# A minibinder on a Bacillales sigma factor: computed designs along four helices

The binder covers a surface built mostly from helices, where greasy and aromatic side chains sit beside patches of strong charge. This surface belongs to an RNA polymerase sigma subunit from Bacillales, the kind of protein that directs the polymerase to promoters. The binder is a 75-residue helical minibinder. Structures and binding changes alike are a computational model's predictions, not laboratory observations.

Target sequence: MEEILSENNVIDNEDRLIDELMMNYGQDILQLVYSYVNNKAIAEDVTQEIFIKCYRKLHTFNRKSKIKTWLWRIAINQCKDYLKKWYSKNVYPSDIDFTQYETKDKSVESVIIQQDEDAQLTSAVMKLPVKYREVIYLFYFEEMPINELAHVIGVNPNTVKTRLRRAKTLLKESLGGE
Starting design: MSIFERLIEKLPEPVREILKKIKERVKNNPEKLRKFIREALREVRKAIKENGIDDDDDLSNRIFLAFFYVIIENI

This is the structural model for those sequences.
């Protein structure tokens, strides 16, 4: 967490800081991105874009906040920008709002489910809308406090609490073995 | 066979054992759910790297779903 700053290295400071961020957080960012895009190749590309964007924005970093929190905010915004671009180019996929498409259980998709049960089980969490998936990931997987979570995703803390409650309900419905 | 057991059945042995362990740890100390999930996720990432396991989309999705299942059962 301590940054290496010296007058002799002011010009090189940004290069060293970005290298340090990649070494320390690269795998964590990749995991975070994967929770949004659910595709390894896309997650690697978006992760690379995140660190390129961090390098370009490093001069704007206000050192009054934690560098990790700043990085996560950039990463999350990049993930959401990627998803918005994908949706505007394509027919809306199921991960924008899974609740709108749950009524199609009796279709050809039901036959496909029988042929690839493992893929259907694996994809169940990806049916959860992104706004719910992200709060579960950040809160439970990363142990992020509610106020920091609200800051990195750009909502107020009460919205985070509401989304966590709704996400739990939707996950129980999606994964319910009861 | 429970949904959790089906989710982890096809996972590589090192990963499957971590998920079995976290399910029991959380069951025994549910107030530490968030801490145990984060620790287990780090252990899984380490196991995948150390064992040269191919971390394709199917594996990653199964792992996340198994963790979500543990979360749901304990909240």
């Amino acid at each position: 967490m301590e940054e290496i700053l010296s007058e002799n290295n002011v010009i090189d400071n940004e290069d060293r800081l970005i290298d340090e961020l990649m070494m320390n957080y690269g795998q964590d960012i990749l995991q975070l991105v994967y929770s949004y895009v659910n595709n390894k190749a896309i997650a690697e590309d978006v992760t690379q874009e995140i660190f390129i964007k961090c390098y370009r924005k490093l001069h704007t970093f206000n050192r009054k906040s934690k560098i990790k929190t700043w990085l996560w905010r950039i990463a999350i915004n990049q993930c959401k920008d990627y998803l918005k671009k994908w949706y505007s180019k394509n027919v809306y996929p199921s991960d924008i709002d899974f609740t709108q498409y749950e009524t199609k259980d009796k279709s050809v998709e039901s036959v496909i489910i029988q042929q690839d049960e493992d893929a259907q089980l694996t994809s169940a969490v990806m049916k959860l809308p992104v706004k719910y998936r992200e709060v579960i990931y950040l809160f439970y997987f990363e142990e992020m406090p509610i106020n920091e979570l609200a800051h990195v995703i750009g909502v107020n803390p009460n919205t985070v609490k509401t989304r966590l409650r709704r996400a739990k309900t939707l996950l129980k419905e999606s994964l319910g073995g009861e | 066979m429970s949904i959790f057991e089906r989710l982890i059945e096809k996972l590589p042995e090192p990963v499957r054992e971590i998920l079995k362990k976290i399910k029991e740890r959380v069951k025994n100390n549910p107030e530490k759910l968030r801490k145990f999930i984060r620790e287990a996720l780090r252990e899984v990432r380490k196991a995948i790297k150390e064992n040269g396991i191919d971390d394709d989309d199917d594996l990653s999705n199964r792992i996340f779903l198994a963790f979500f299942y543990v979360i749901i059962e304990n909240i």

On the target, Phe139, Tyr140 and Phe141 form an aromatic stretch, followed by a loop at Glu143 and Met144. Glu117 and Asp118 supply negative charge, Lys40 lies near Tyr34, and Leu171 and Leu175 belong to the last helix. The starting design, which had no confidently modelled position on this surface, was the first reference.

## Helix 3 and the aromatic face of helix 4

The first design carried the edit Lys35Arg, in binder helix 3. It ranked better than the reference and replaced it. The old lysine's contacts could not be judged, while Arg35 made only a slight contact with the target's Glu143. Both side chains are positive, so either suits an acidic neighbor; arginine's broader charged group may suit it better, though so faint a contact is thin evidence.

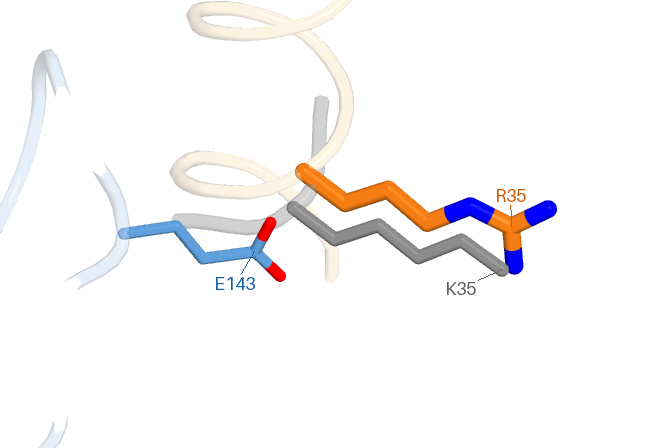
Close-up of Lys35Arg near target Glu143, with the old side chain in gray, the new one in orange and the target in blue. These views use one predicted model apiece and draw its polar contacts as dashes; the text goes by what most predictions agree on, which may be fewer bonds.

The next edit was Phe68Val, in helix 4. Predicted affinity decreased, and the reference stayed. Phe68 had packed against the target's Val125, Ile136, Phe141 and Leu171; with valine, the model no longer settled on a position. Valine is greasy too, but smaller and not aromatic, so it probably filled this pocket poorly.

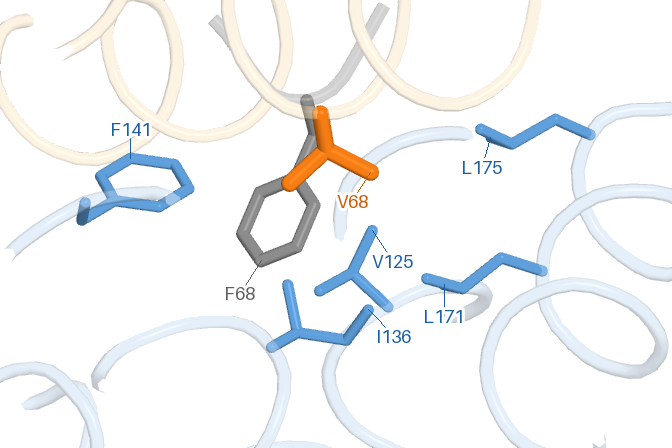
Close-up of Phe68Val with target residues Val125, Ile136, Phe141, Leu171 and Leu175.

One helical turn earlier came Phe64Ala. This design was predicted to bind much more weakly, so the reference was kept. Phe64 had rested on the target's Ser35, Tyr137 and Phe141, and the alanine version lost its confident placement. Alanine's tiny side chain likely left much of that greasy contact unmade.

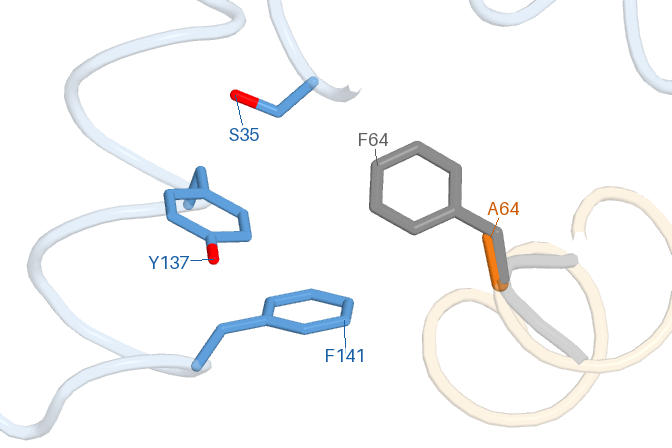
Close-up of Phe64Ala, laid onto the earlier design's pose, with target residues Ser35, Tyr137 and Phe141.

Back in helix 3, the edit was Arg34Lys. Computed binding went down, and the edit was dropped. The side chain of Arg34 had hydrogen-bonded to the target backbone at Phe139, Glu143 and Met144 while packing along Phe139, Tyr140 and Glu143. Lysine keeps the positive charge but has fewer groups for hydrogen bonding, which may be why it could not stand in; its own pose was too uncertain to read.

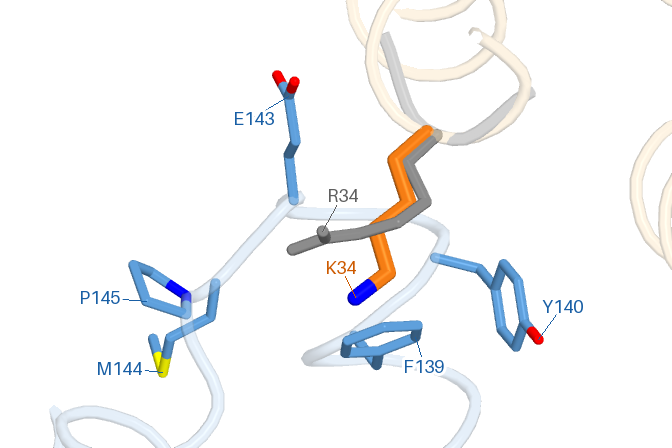
Close-up of Arg34Lys, laid onto the earlier design's pose, with target residues Phe139, Tyr140, Glu143, Met144 and Pro145.

## The Lys40 corner and the acidic edge

Asp57Leu changed a residue near the start of helix 4. Its predicted affinity was essentially unchanged, and the reference remained in place. Asp57 had hydrogen-bonded through its side chain to the backbone of the target's Lys40. Leu57 gave that up but packed on the target's Leu30, Tyr34 and Lys40. This greasy contact may have offset the lost polar one, even though binder Asp55 also lost its salt bridge with Lys40.

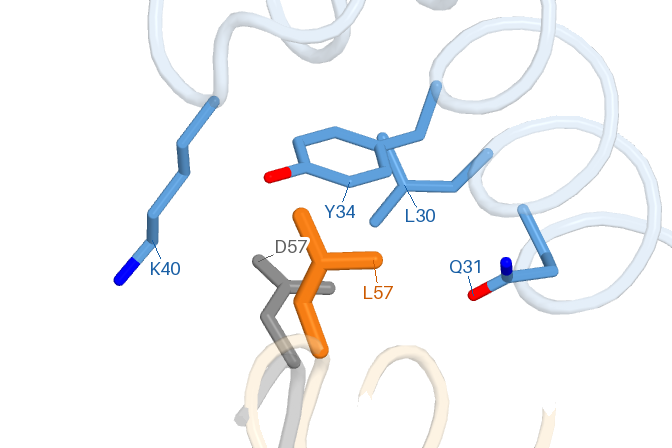
Close-up of Asp57Leu, with the old binder laid onto the new pose, and target residues Leu30, Gln31, Tyr34 and Lys40.

In helix 1, the edit was Lys10Leu. It was predicted to destabilize the complex strongly, and was not kept. Lys10 had formed a salt bridge with the target's Asp118. Leucine has no charge to offer that acid, a likely part of the loss, although the new pose was too uncertain to show what replaced the contact.

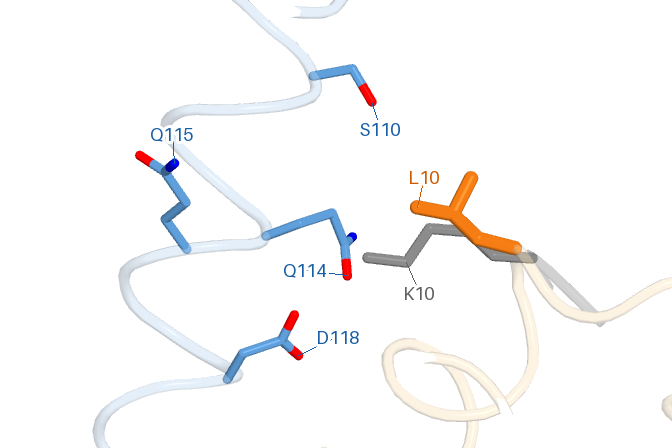
Close-up of Lys10Leu with target residues Ser110, Gln114, Gln115 and Asp118.

Asn61Pro fell within helix 4. The design ranked far worse, leaving the reference as it was. Asn61 had packed on the target's Thr122, and after the edit no reliable pose remained. Proline commonly disrupts a helix when placed inside one, so the damage may have reached well beyond this single contact.

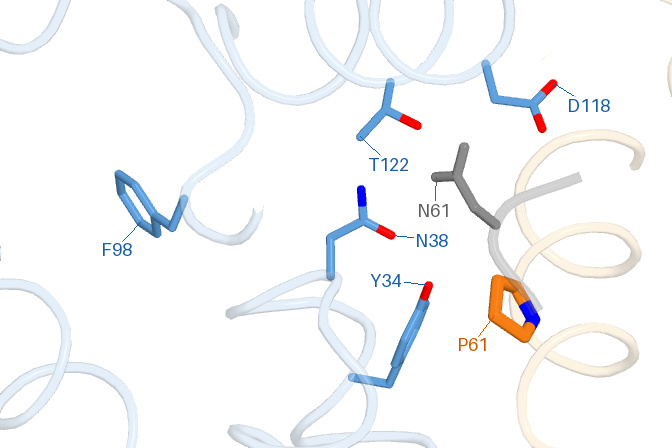
Close-up of Asn61Pro with target residues Tyr34, Asn38, Phe98, Asp118 and Thr122.

Near the start of helix 1, Ile3Arg was tried. Predicted affinity increased by a large margin, and this design became the reference. Ile3 had no steady contact with the target. Arg3 formed a salt bridge with the target's Glu117, its side chain hydrogen-bonded to the backbone of Leu175, and it packed on Glu178, with a further hydrogen bond from its own backbone to Glu178. A positive side chain plausibly suits this acidic edge. Binder Arg6 lost its salt bridge with Glu117, so that partnership passed from one arginine to another.

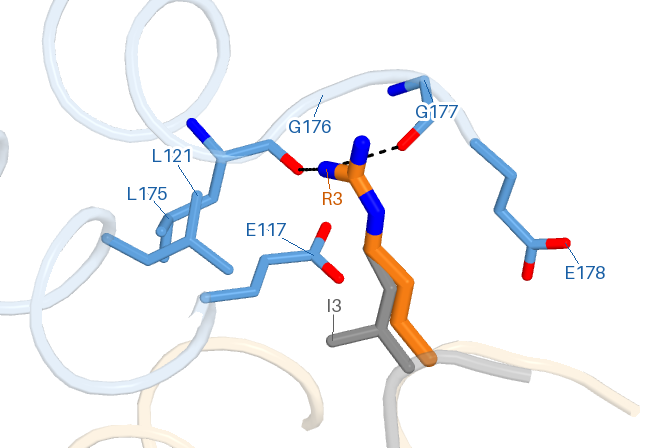
Close-up of Ile3Arg with target residues Glu117, Leu121, Leu175, Gly176, Gly177 and Glu178.

## The start of helix 4

With the new reference, Asp57 now also hydrogen-bonded to the target's Tyr34, besides its bond to the Lys40 backbone. The edit here was Asp57Val. It was predicted to bind much more weakly and was set aside. Val57 kept only packing on Tyr34. Valine cannot replace the polar contacts and is smaller than leucine, which may have left it with too little to offer in return. Farther away, the salt bridges from binder Arg3 to Glu117 and from Lys10 to Asp118 were also missing.

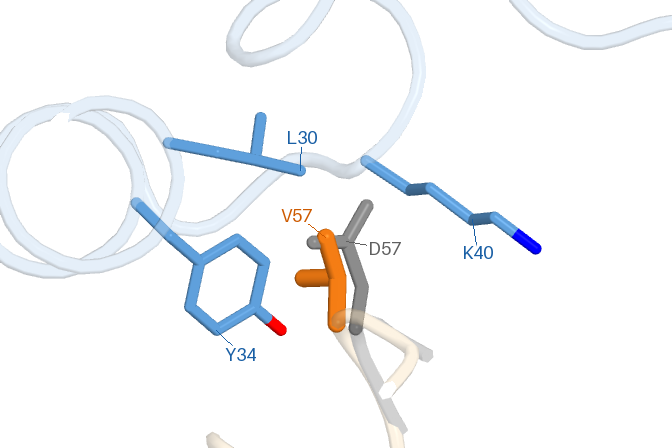
Close-up of Asp57Val, with the old binder laid onto the new pose, and target residues Leu30, Tyr34 and Lys40.

Asp57Tyr followed, against the same reference. Computed binding went down sharply, and the edit was not carried forward. The aspartate's contacts with Tyr34 and Lys40 could no longer be seen in any trustworthy pose. Tyrosine is polar at its tip but much bulkier and uncharged, so it was probably a poor substitute in this spot.

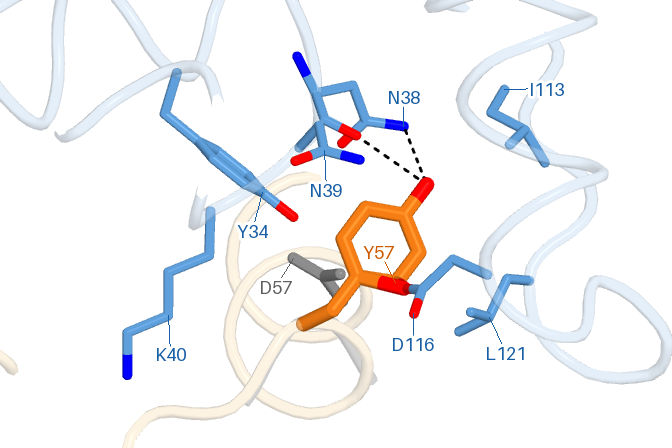
Close-up of Asp57Tyr with target residues Tyr34, Asn38, Asn39, Lys40, Ile113, Asp116 and Leu121.

## The C-terminal end

Toward the end of helix 4, the edit was Ile72Met. The design ranked far worse, and the reference held. Met72 still packed on the target's Leu171, Lys172 and Leu175, and even reached Gly176. Contacts from binder Arg35 to Glu143 and from Arg38 to Glu142 disappeared, but the local picture does not explain so large a drop.

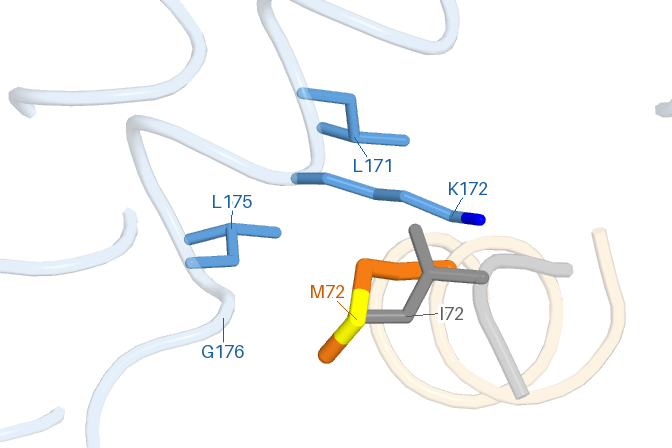
Close-up of Ile72Met with target residues Leu171, Lys172, Leu175 and Gly176.

Tyr69Glu put an acid in place of an aromatic ring. It was predicted to destabilize the complex severely, so the reference was retained. Tyr69 had packed on the target's Leu175, whereas Glu69 had no steady contact. A charged side chain is a poor match for a greasy leucine, the likeliest local reason. The salt bridge between binder Lys10 and target Asp118 was lost as well.

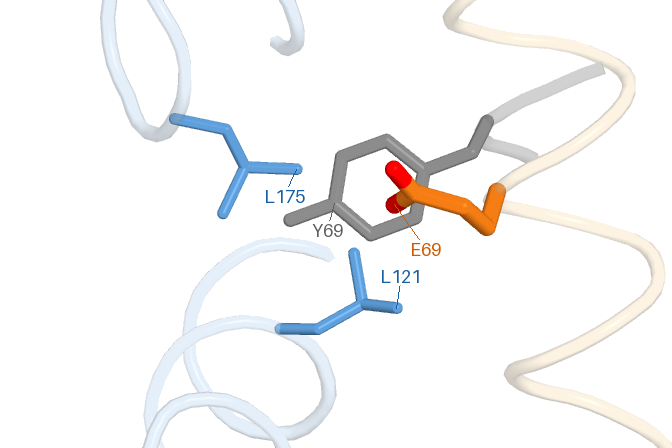
Close-up of Tyr69Glu with target residues Leu121 and Leu175.

At the binder's last residue, the edit was Ile75Gln. This design ranked better and took over as the reference. Ile75 had packed on the target's Tyr140, Lys168 and Lys172, with a hydrogen bond from its backbone to Lys172; Gln75 kept only the packing on Lys168. Fewer contacts do not account for a predicted gain, so its cause stays open.

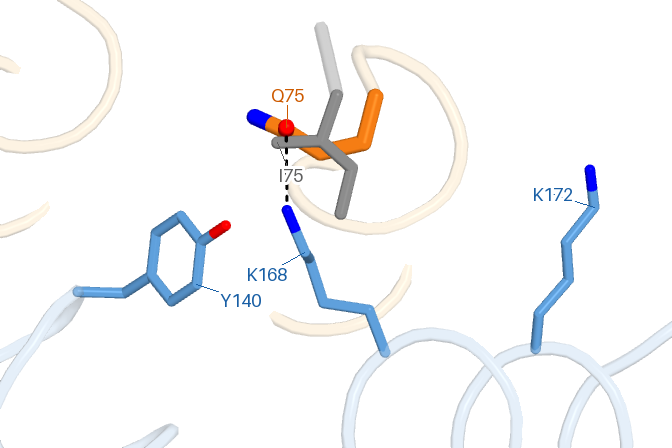
Close-up of Ile75Gln with target residues Tyr140, Lys168 and Lys172.

## Back along helix 4

Asp57Val was tested again, now on the updated reference. Predicted affinity again decreased greatly, and the aspartate stayed. Its hydrogen bonds to Tyr34 and the Lys40 backbone gave way to a slight touch on Tyr34. Binder Asp55 and Ser60 also lost their polar contacts with Lys40. As before, valine's lack of polar groups offers a plausible reason.

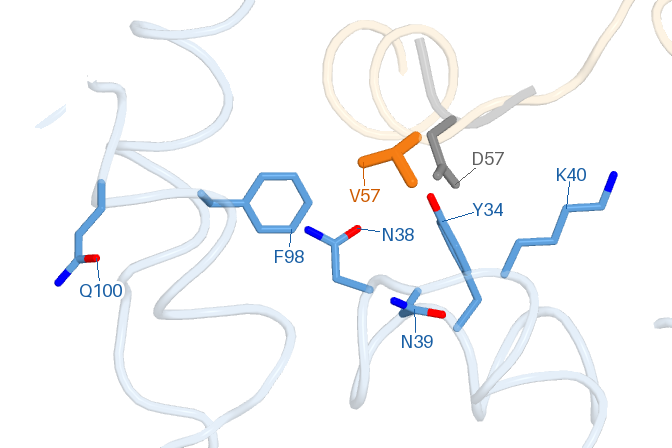
Close-up of Asp57Val with target residues Tyr34, Asn38, Asn39, Lys40, Phe98 and Gln100.

Phe68Val also returned. This time it was predicted to bind far more weakly, and the reference was unchanged. Phe68 had packed on the target's Val125, Ile136, Phe141, Leu171 and Leu175; Val68 held on to Leu171 alone. The smaller side chain again seems to have underfilled the pocket. Binder Arg3 lost its salt bridge with Glu117 too.

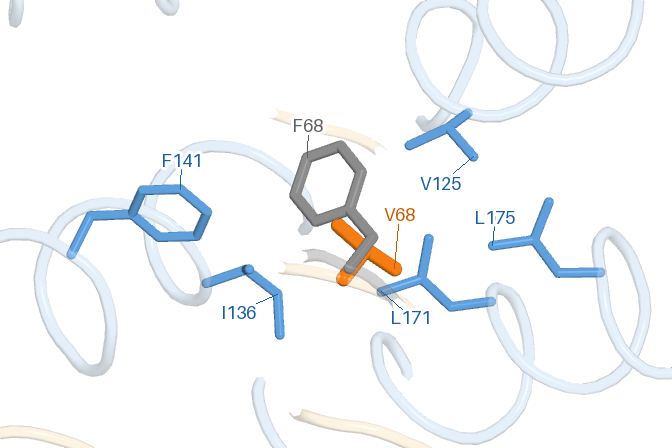
Close-up of Phe68Val with target residues Val125, Ile136, Phe141, Leu171 and Leu175.

Next was Ile63Val, also in helix 4. It ranked worse and was left out. Neither side chain had a steady contact with the target, and binder Arg45 even gained a hydrogen bond to the Gln27 backbone. The contacts give no reason for the decline.

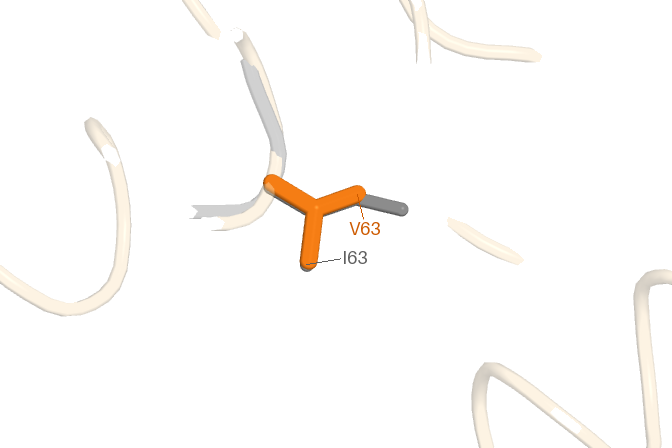
Close-up of Ile63Val, where no target residue lies close enough to be drawn.

The last edit was Phe64Met. Computed binding stayed about level, so the reference was not replaced. Phe64 had packed on the target's Tyr34, Tyr137 and Phe141, while Met64 kept only Phe141. Methionine is far larger than alanine and still greasy, which may be why it was tolerated here.

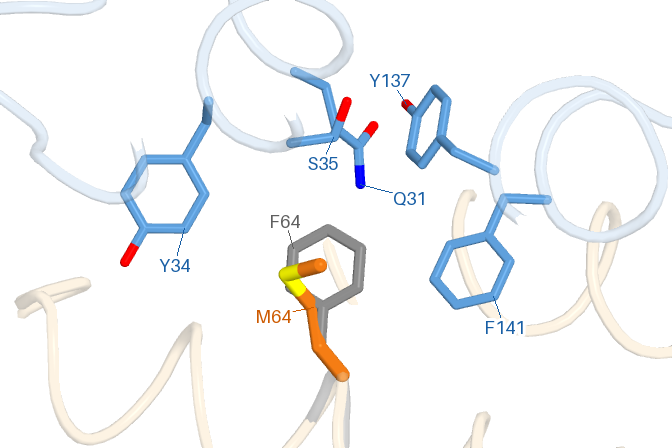
Close-up of Phe64Met with target residues Gln31, Tyr34, Ser35, Tyr137 and Phe141.

## The finished complex

The overall best was the design carrying Lys35Arg, Ile3Arg and Ile75Gln, predicted to bind far more tightly than the start, with a confidently modelled interface.

Final design: MSRFERLIEKLPEPVREILKKIKERVKNNPEKLRRFIREALREVRKAIKENGIDDDDDLSNRIFLAFFYVIIENQ

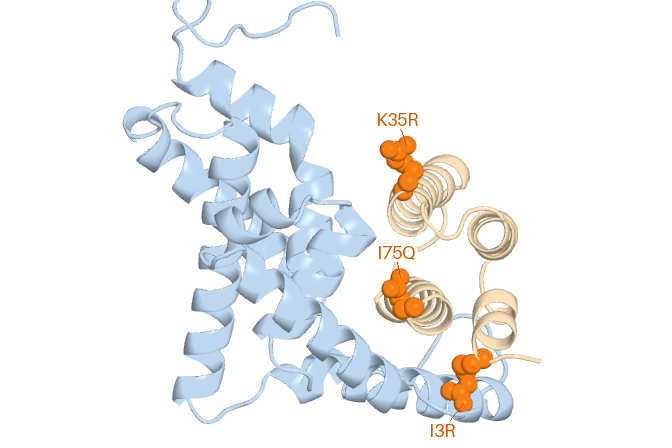
The whole final complex, with the target in pale blue, the binder in pale orange and the side chains that differ from the start as orange spheres.

## What this target wants from a binder

The predictions favor positive charge along the target's acidic edge: Arg3 facing Glu117 and Lys10 facing Asp118. In helix 3, they favor arginine at position 34, where lysine's charge alone did not suffice, and arginine over lysine at 35.

In helix 4, they favor phenylalanine at 68 and a large greasy side chain at 64, where methionine held level but alanine did not. Tyr69 and Ile72 were best left alone, though the reason at 72 is unclear. Asp57 suits the Lys40 corner; leucine matched it only in an early reference, while valine and tyrosine fared badly later.

What to avoid is a shrunken side chain in the aromatic pocket, proline at 61, a negative charge at 69, or loss of the positive charge at 10. Gln75 and Ile63 were also favored, but their contacts do not say why.